HybE is a chaperone of Gammaproteobacteria that assists the assembly of [NiFe]-hydrogenases. The site addressed here was a largely hydrophobic surface of helix, strand and loop residues, interspersed with polar groups.

Target sequence: MNEHAAELRVCDLATHFREIGDTQMRDLPFYNANLEVEAWGFSSFDDDSLMGVLITPWFMNMVVFPLRLEPVQATRYGQSRTFALPHGERKFLYGGDDIVGAFWAHSLHSPMQKFASPAHARGEARARLAEALKRPPAVNAAPSPGRRAFLLGARAT

Starting minibinder, 70 residues: MDDEELRRLIRREARERGADRRDLEENEDEILRAMRILAREMAMDEEDLEGFAEILIEGLKRKRRRRRRR

Predicted structure:
Amino acid sequence: MNEHAAELRVCDLATHFREIGDTQMRDLPFYNANLEVEAWGFSSFDDDSLMGVLITPWFMNMVVFPLRLEPVQATRYGQSRTFALPHGERKFLYGGDDIVGAFWAHSLHSPMQKFASPAHARGEARARLAEALKRPPAVNAAPSPGRRAFLLGARAT
Amino acid sequence: MDDEELRRLIRREARERGADRRDLEENEDEILRAMRILAREMAMDEEDLEGFAEILIEGLKRKRRRRRRR
Repeated sequence: MNEHAAELRVCDLATHFREIGDTQMRDLPFYNANLEVEAWGFSSFDDDSLMGVLITPWFMNMVVFPLRLEPVQATRYGQSRTFALPHGERKFLYGGDDIVGAFWAHSLHSPMQKFASPAHARGEARARLAEALKRPPAVNAAPSPGRRAFLLGARAT
Repeated sequence: MDDEELRRLIRREARERGADRRDLEENEDEILRAMRILAREMAMDEEDLEGFAEILIEGLKRKRRRRRRR
């Protein structure tokens, strides 16, 4: 994965949601003005995508974000996909727009009224991402090649 | 959720929370635009959307109370 391209994609994601916040969400009653938009902990999910936490004044989502812009397909809104994360399977929903493209998101917190500061939100994002990536204790089951889930290998396309 | 489903959700929450019908009629389109963004661009499910709708509807009631106090 090209680290420079990944940094630009994450910056684009954060910039876009900051713009949405400033132009469309800031006057709504669920907007928490104590918070800021921040893309926290994004790193390689697979060869073609990143995963991390998008923190905003109105939601906190875990996001699987394609490295290359994938045009959104409006007919796919509402679709779900299960990703095999190290801790277990999580259901993600299809989202996005023409600015940042399509992505998959899993809600961690919506809304964000309980968070008092950006540091408070970052601490929660860190904890929830760490939980998702922590492998569970080994279960004594006979190993079988080809039956082991690829816990980090689900592809968002 | 399409617009029709979102409008049904908004109206259900307004009824359950006792929102004034005129306030809803005056604000429903703005609420719908916000809910559409949440549902589509931000990939929120029905449970999250119900929570946001609740907050938006309660916001209408607070604006009405403030205006009546003046």

All structures and binding effects below, however plausible, were computed rather than measured. Each mutant was made from, and compared with, the best design so far, called the parent. Mutated residues belong to the binder, and their contact partners to the target.

## Mutant 1: position 44

Met44Tyr replaced a loop methionine that lay against target Phe59. Its predicted effect was to weaken binding greatly. The tyrosine kept Phe59, reached Ser110 and hydrogen-bonded to Asn61, but binder Glu41 and Asp48 lost their hydrogen bonds to Gly96 and Ser107. The rigid ring probably displaced its neighbours.

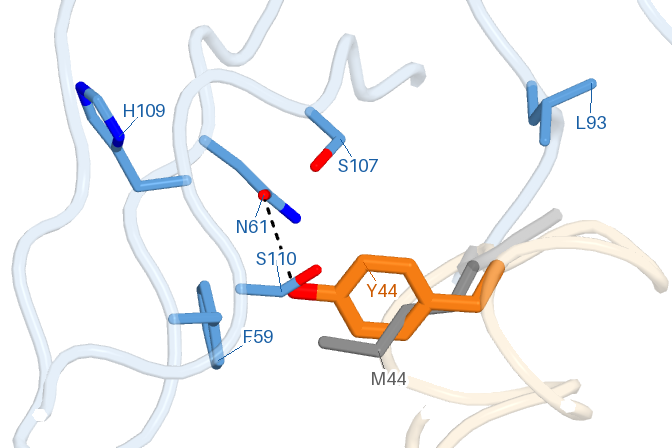
Met44Tyr near Phe59, Asn61 and Ser110, with the old side chain gray, the new one orange and target residues blue. Only one of the repeated predictions is pictured each time, with dashes for its possible hydrogen bonds; the discussion ignores those that don't recur across predictions.

## Mutant 2: positions 41, 56 and 59

Glu41His, Leu56Val and Gly59Met were combined. Glu41 had touched Gly96 and the like-charged Asp97, Leu56 had covered Leu28, Pro29 and Phe30, and binder Gly59 had grazed Pro29. Were these mutations adopted, the target was expected to be held more weakly. His41 kept the backbone bond and Met59 met Pro29, but Val56 lost Leu28. Lost packing may have outweighed any relief of charge repulsion.

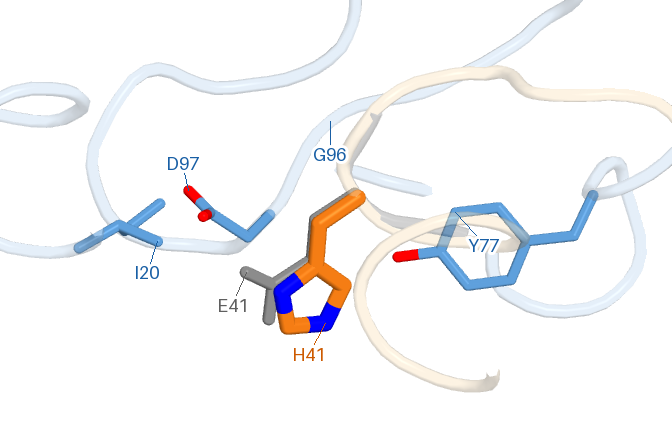
Glu41His beside target Gly96 and Asp97.

## Mutant 3: position 55

Ile55Val shortened a side chain in the third helix that contacted Pro29, Phe30 and Pro111. This mutant was predicted to bind better and became the parent. Valine, also branched and hydrophobic, retained Pro29 and Phe30 while giving up Pro111. The contacts alone did not explain the gain.

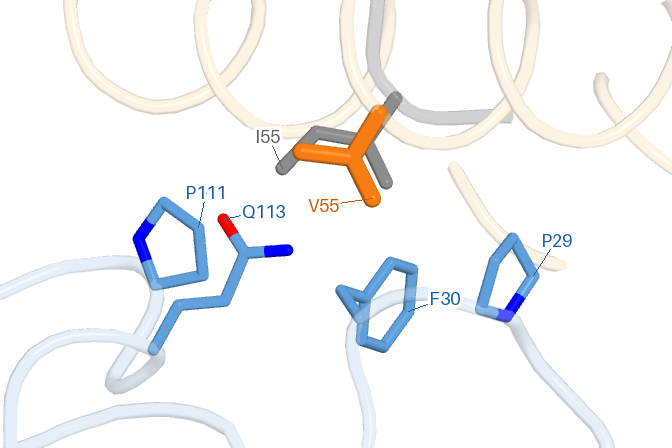
Ile55Val among target Pro29, Phe30, Pro111 and Gln113.

## Mutant 4: position 45

Asp45Pro altered a loop residue that only brushed Leu93. It left predicted binding about as it was, and the parent was retained. Proline rested against Leu93 and Ser107, and binder Asp48 gained a hydrogen bond to Ser110, but these additions apparently brought little net benefit.

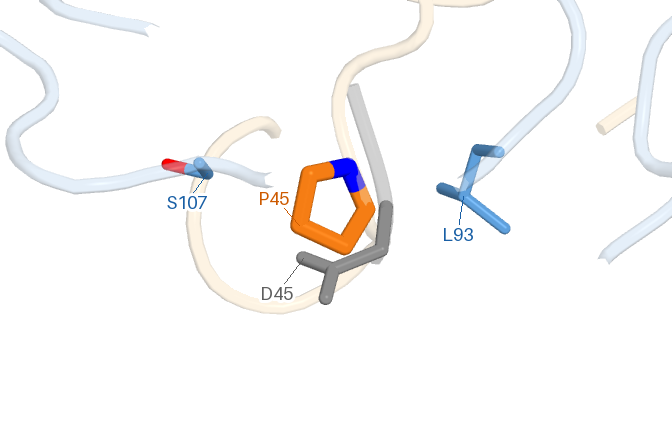
Asp45Pro beside target Leu93 and Ser107.

## Mutant 5: positions 42, 43 and 45

Met42Val was joined by Ala43Val and Asp45Leu. Met42, ending the second helix, had nestled among Phe17, Ile20, Met25, Trp58 and Phe59, while Ala43 and, marginally, Asp45 touched Leu93. With these mutations, the modelled hold on the target was far weaker. Val43 added Tyr94 and Ala105 and Leu45 settled against Leu93, but Val42 lost Phe17, Ile20 and Met25. Valine was probably too short for that hydrophobic pocket.

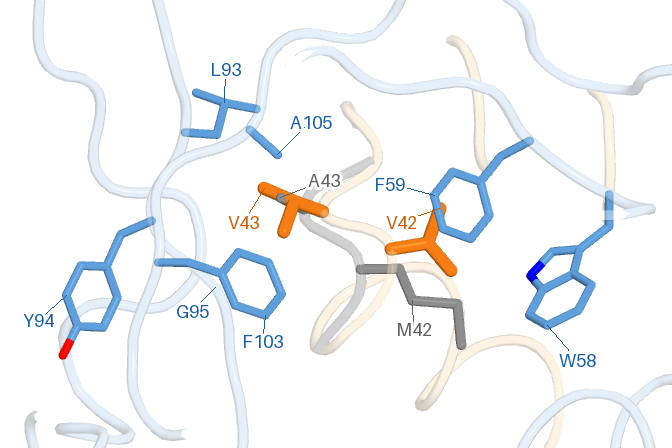
Met42Val and Ala43Val near target Trp58, Phe59, Leu93 and Ala105.

## Mutant 6: positions 41, 42 and 52

Glu41Leu, Met42Arg and Phe52Val changed the partner of Gly96, the pocket methionine and a ring lying against Phe30, Trp58, Ser110 and Pro111. The mutant was predicted to bind far worse. Arg42 turned toward Ser107 and Ser110, Leu41 took over Phe17 and Ile20, and Val52 kept only Phe30. Both a charge unsuited to the pocket and the loss of aromatic surface likely contributed.

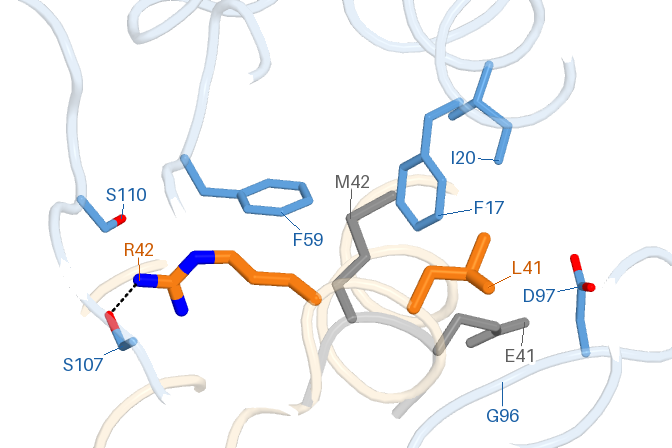
Met42Arg and Glu41Leu among target Phe17, Ile20, Ser107 and Ser110.

## Mutant 7: positions 41, 45 and 56

Glu41Ile, Asp45Glu and Leu56Lys affected residues beside Gly96, Leu93 and the Leu28 to Phe30 loop, respectively. Their computed effect was to weaken binding severely. No reliable bound arrangement emerged, so new contacts could not be assigned. Placing a charged lysine against a hydrophobic loop was one possible cause.

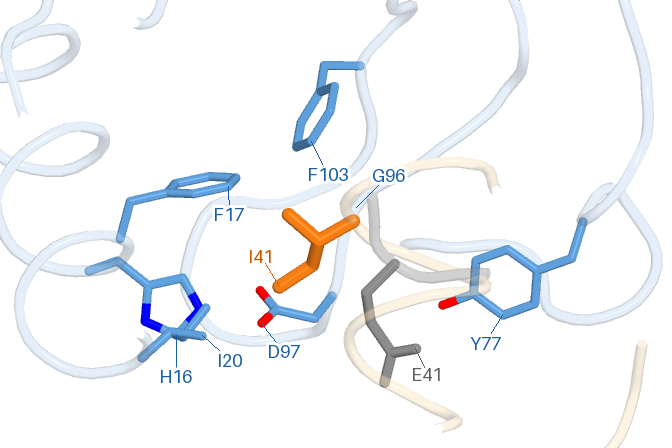
Glu41Ile with target Phe17, Tyr77, Gly96 and Asp97.

## Mutant 8: positions 41, 52 and 55

Glu41Pro, Phe52Tyr and Val55Ala replaced the residue bonded to Gly96 and two that shared Phe30. Had they been adopted, the predicted hold would have been much weaker. Pro41 kept the backbone bond, Tyr52 added hydrogen bonds to Ser110 and the Trp58 backbone, and Ala55 lost Pro29. Proline may have strained the helix, and burying a hydroxyl may have cost more than its bonds repaid.

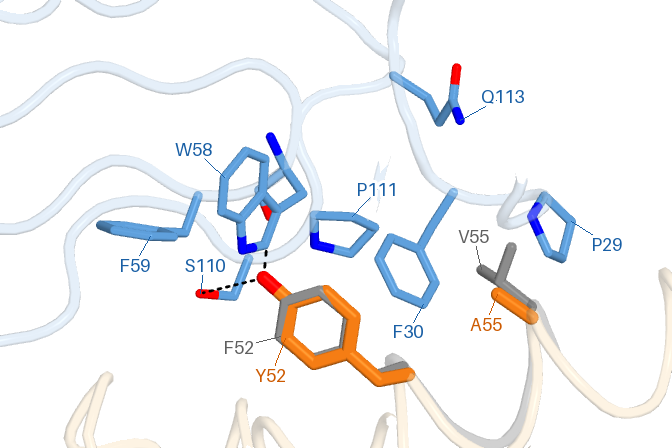
Phe52Tyr and Val55Ala near target Pro29, Phe30, Trp58 and Ser110.

## Mutant 9: positions 34, 41 and 44

Ala34Ser, Glu41Val and Met44Val came next. Ala34, in the second helix, had skimmed Leu28, while Glu41 met Gly96 and Met44 met Phe59. This mutant was computed to bind far worse. Ser34 remained peripheral and Val41 kept the backbone bond, but Val44 lost Phe59. That loss and valine's poor helix propensity at position 41 were plausible causes.

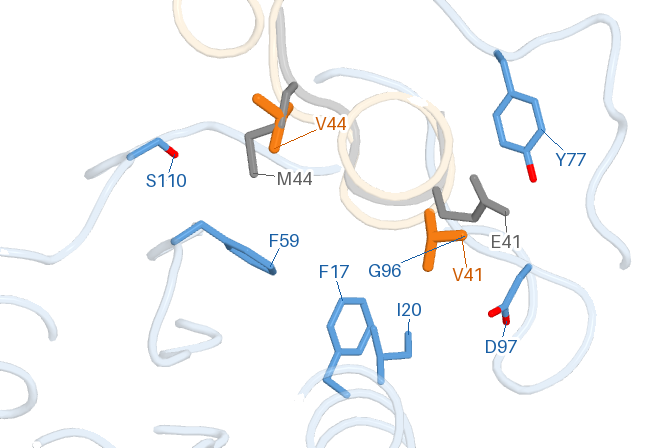
Glu41Val and Met44Val near target Phe59, Gly96 and Asp97.

## Mutant 10: positions 34, 40 and 44

Ala34Val, Arg40Lys and Met44Gln changed residues that had, respectively, grazed Leu28, leaned on Tyr77 and touched Phe59. Their predicted effect was to strengthen binding, and all three joined Val55 in the new parent. Val34 engaged Leu28 and Phe30, Lys40 kept Tyr77, and Gln44 retained Phe59 while hydrogen-bonding to Asn61 and Ser110. Either the added packing or the well-matched amide could have helped, as no mutation was tested alone.

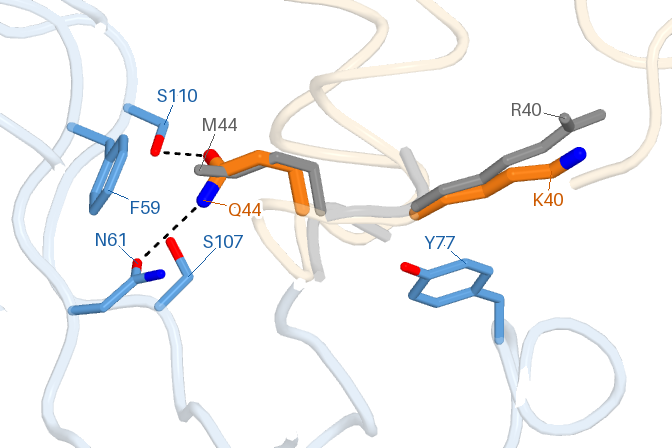
Met44Gln and Arg40Lys among target Phe59, Asn61, Tyr77 and Ser110.

## Mutant 11: position 42

Met42Phe replaced the methionine that spanned the pocket from Phe17 to Phe59. Were it adopted, the target was expected to be held about equally tightly, so the parent stood. Phenylalanine reproduced the pocket contacts and the backbone hydrogen bond to Asn61, suggesting that hydrophobic reach mattered more than exact shape.

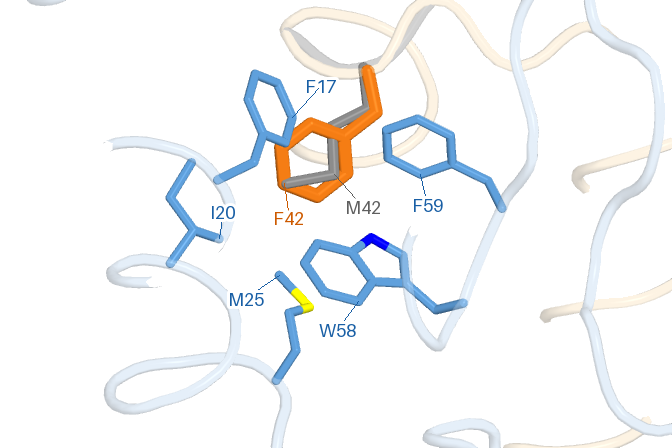
Met42Phe among target Phe17, Ile20, Met25, Trp58 and Phe59.

## Mutant 12: position 35

Met35Leu changed a residue of the second helix with no persistent target contact. The mutant was predicted to bind about as well and was not kept. Leucine also stayed clear of the target, which probably explained the indifference.

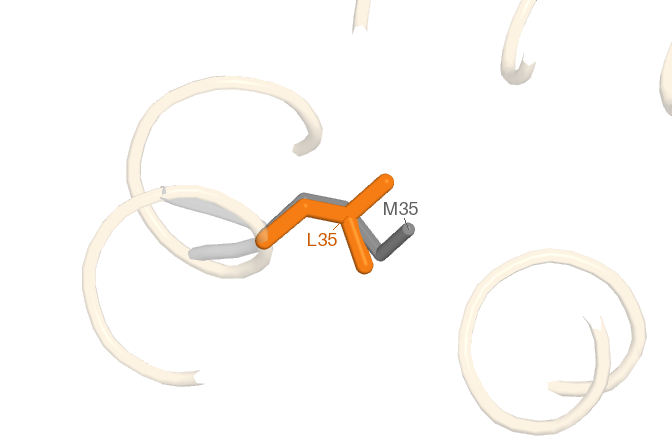
Met35Leu, with no target residue near enough to draw.

## Mutant 13: positions 41, 43 and 56

Glu41Ser, Ala43Val and Leu56Ile were made together. Glu41 had contacted Gly96 and Asp97, Ala43 had met Leu93, and Leu56 had covered Pro29 and Phe30. The modelled effect was to weaken binding. Val43 added Gly95 and Ala105 and Ile56 kept its partners, but Ser41 made only glancing contacts and lost the backbone bond to Gly96. That loosening may have been responsible.

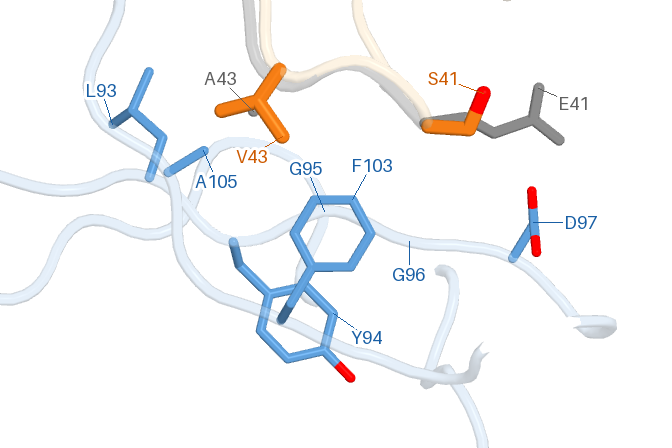
Ala43Val and Glu41Ser near target Leu93, Gly95, Gly96 and Ala105.

## Mutant 14: positions 38, 42 and 45

Leu38Ile, Met42Ile and Asp45Ala altered a helical contact with Phe30, the pocket residue and a faint contact with Leu93. With these in place, the predicted hold was much weaker. Ile38 and Ala45 behaved like their predecessors, whereas Ile42 lost Ile20 and Met25. Like valine, isoleucine branches close to the backbone and probably could not span the pocket.

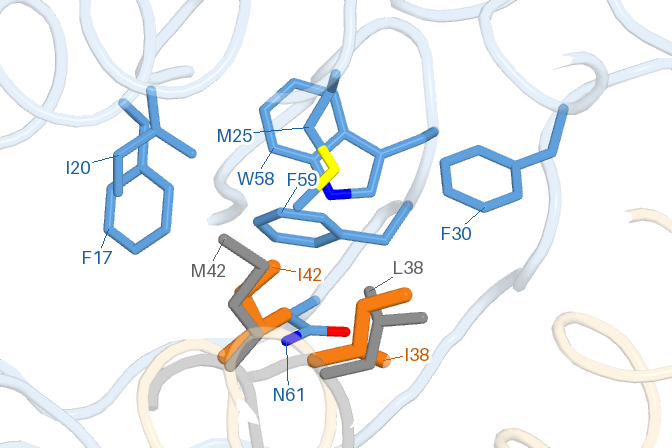
Met42Ile and Leu38Ile among target Ile20, Met25, Phe30 and Trp58.

## Mutant 15: positions 38, 44 and 51

Leu38Tyr, Gln44Met and Gly51Ser replaced residues that had rested on Phe30, bonded to Asn61 and Ser110, and brushed Pro111, respectively. The mutant was predicted to bind far worse. Tyr38 reached Met25 and Trp58, Met44 lacked the amide's hydrogen bonds, and Ser51 made no lasting contact. The binder shifted, and its Met42 lost Phe17 and Ile20, perhaps because tyrosine crowded the pocket.

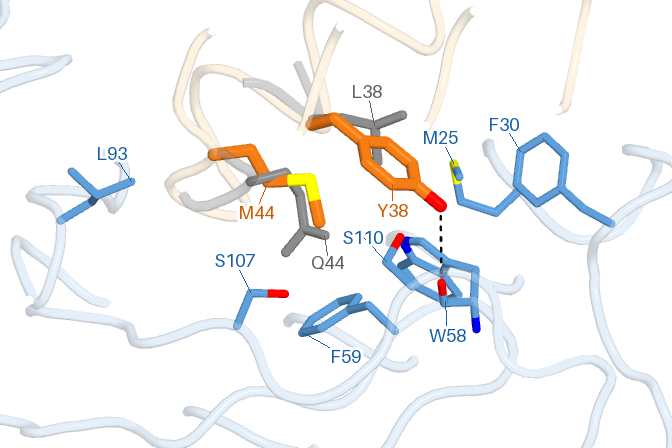
Leu38Tyr and Gln44Met near target Met25, Phe30, Trp58 and Ser110.

## Mutant 16: position 55

Val55Tyr enlarged a residue that by now touched Pro29, Phe30 and Gln113. It left computed binding essentially unchanged and was not retained. Tyrosine kept those partners and added Pro111, suggesting that the position had room for bulk but gained little from it.

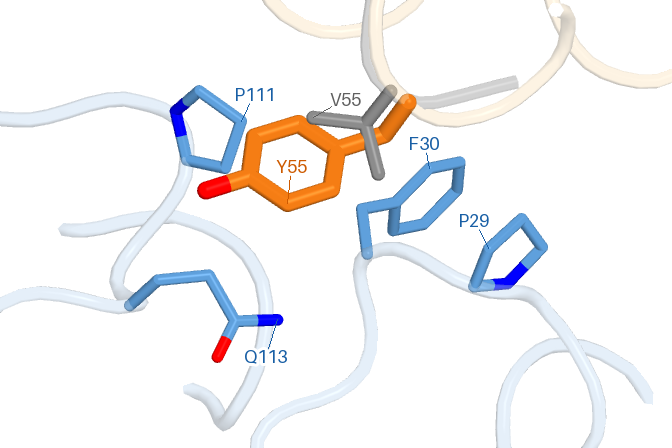
Val55Tyr among target Pro29, Phe30, Pro111 and Gln113.

## The resulting design

The best design was mutant 10, which carried Ala34Val, Arg40Lys, Met44Gln and Ile55Val. It was predicted to bind better than the starting minibinder, with a confidently modelled interface.

Final sequence: MDDEELRRLIRREARERGADRRDLEENEDEILRVMRILAKEMAQDEEDLEGFAEVLIEGLKRKRRRRRRR

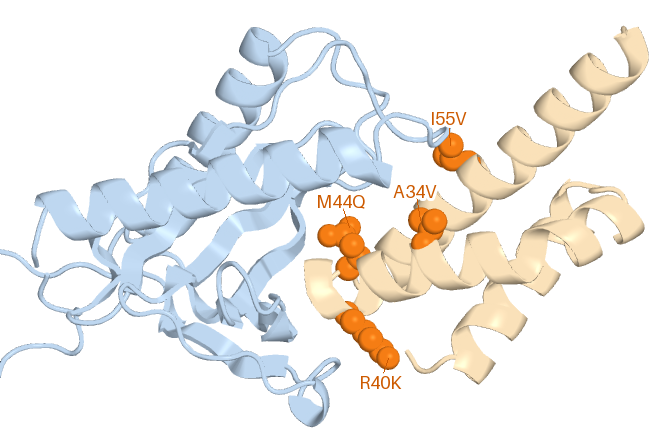
The final complex, with the target pale blue, the binder pale orange and side chains that differ from the start as orange spheres.

The predictions favored a far-reaching hydrophobic side chain, methionine or phenylalanine, at binder position 42, in the pocket formed by target Phe17, Ile20, Met25, Trp58 and Phe59. They also favored nonpolar cover around target Phe30, supplied by binder Val34, Leu38, Phe52, Val55 and Leu56, with tyrosine tolerated at 55. Hydrogen bonds completed the interface, from the binder's Glu41 backbone to Gly96, its Gln44 to Asn61 and Ser110, and its Asp48 to Ser107.

Tyrosine at binder position 44 was disfavored on its own. Valine, isoleucine or arginine at 42, and every replacement tried for Leu38, Glu41, Phe52 or Leu56, accompanied weaker predicted binding, although these were tested only in combinations. Overall, the predictions favored keeping the pocket filled and the existing hydrogen bonds intact over adding contacts at their expense.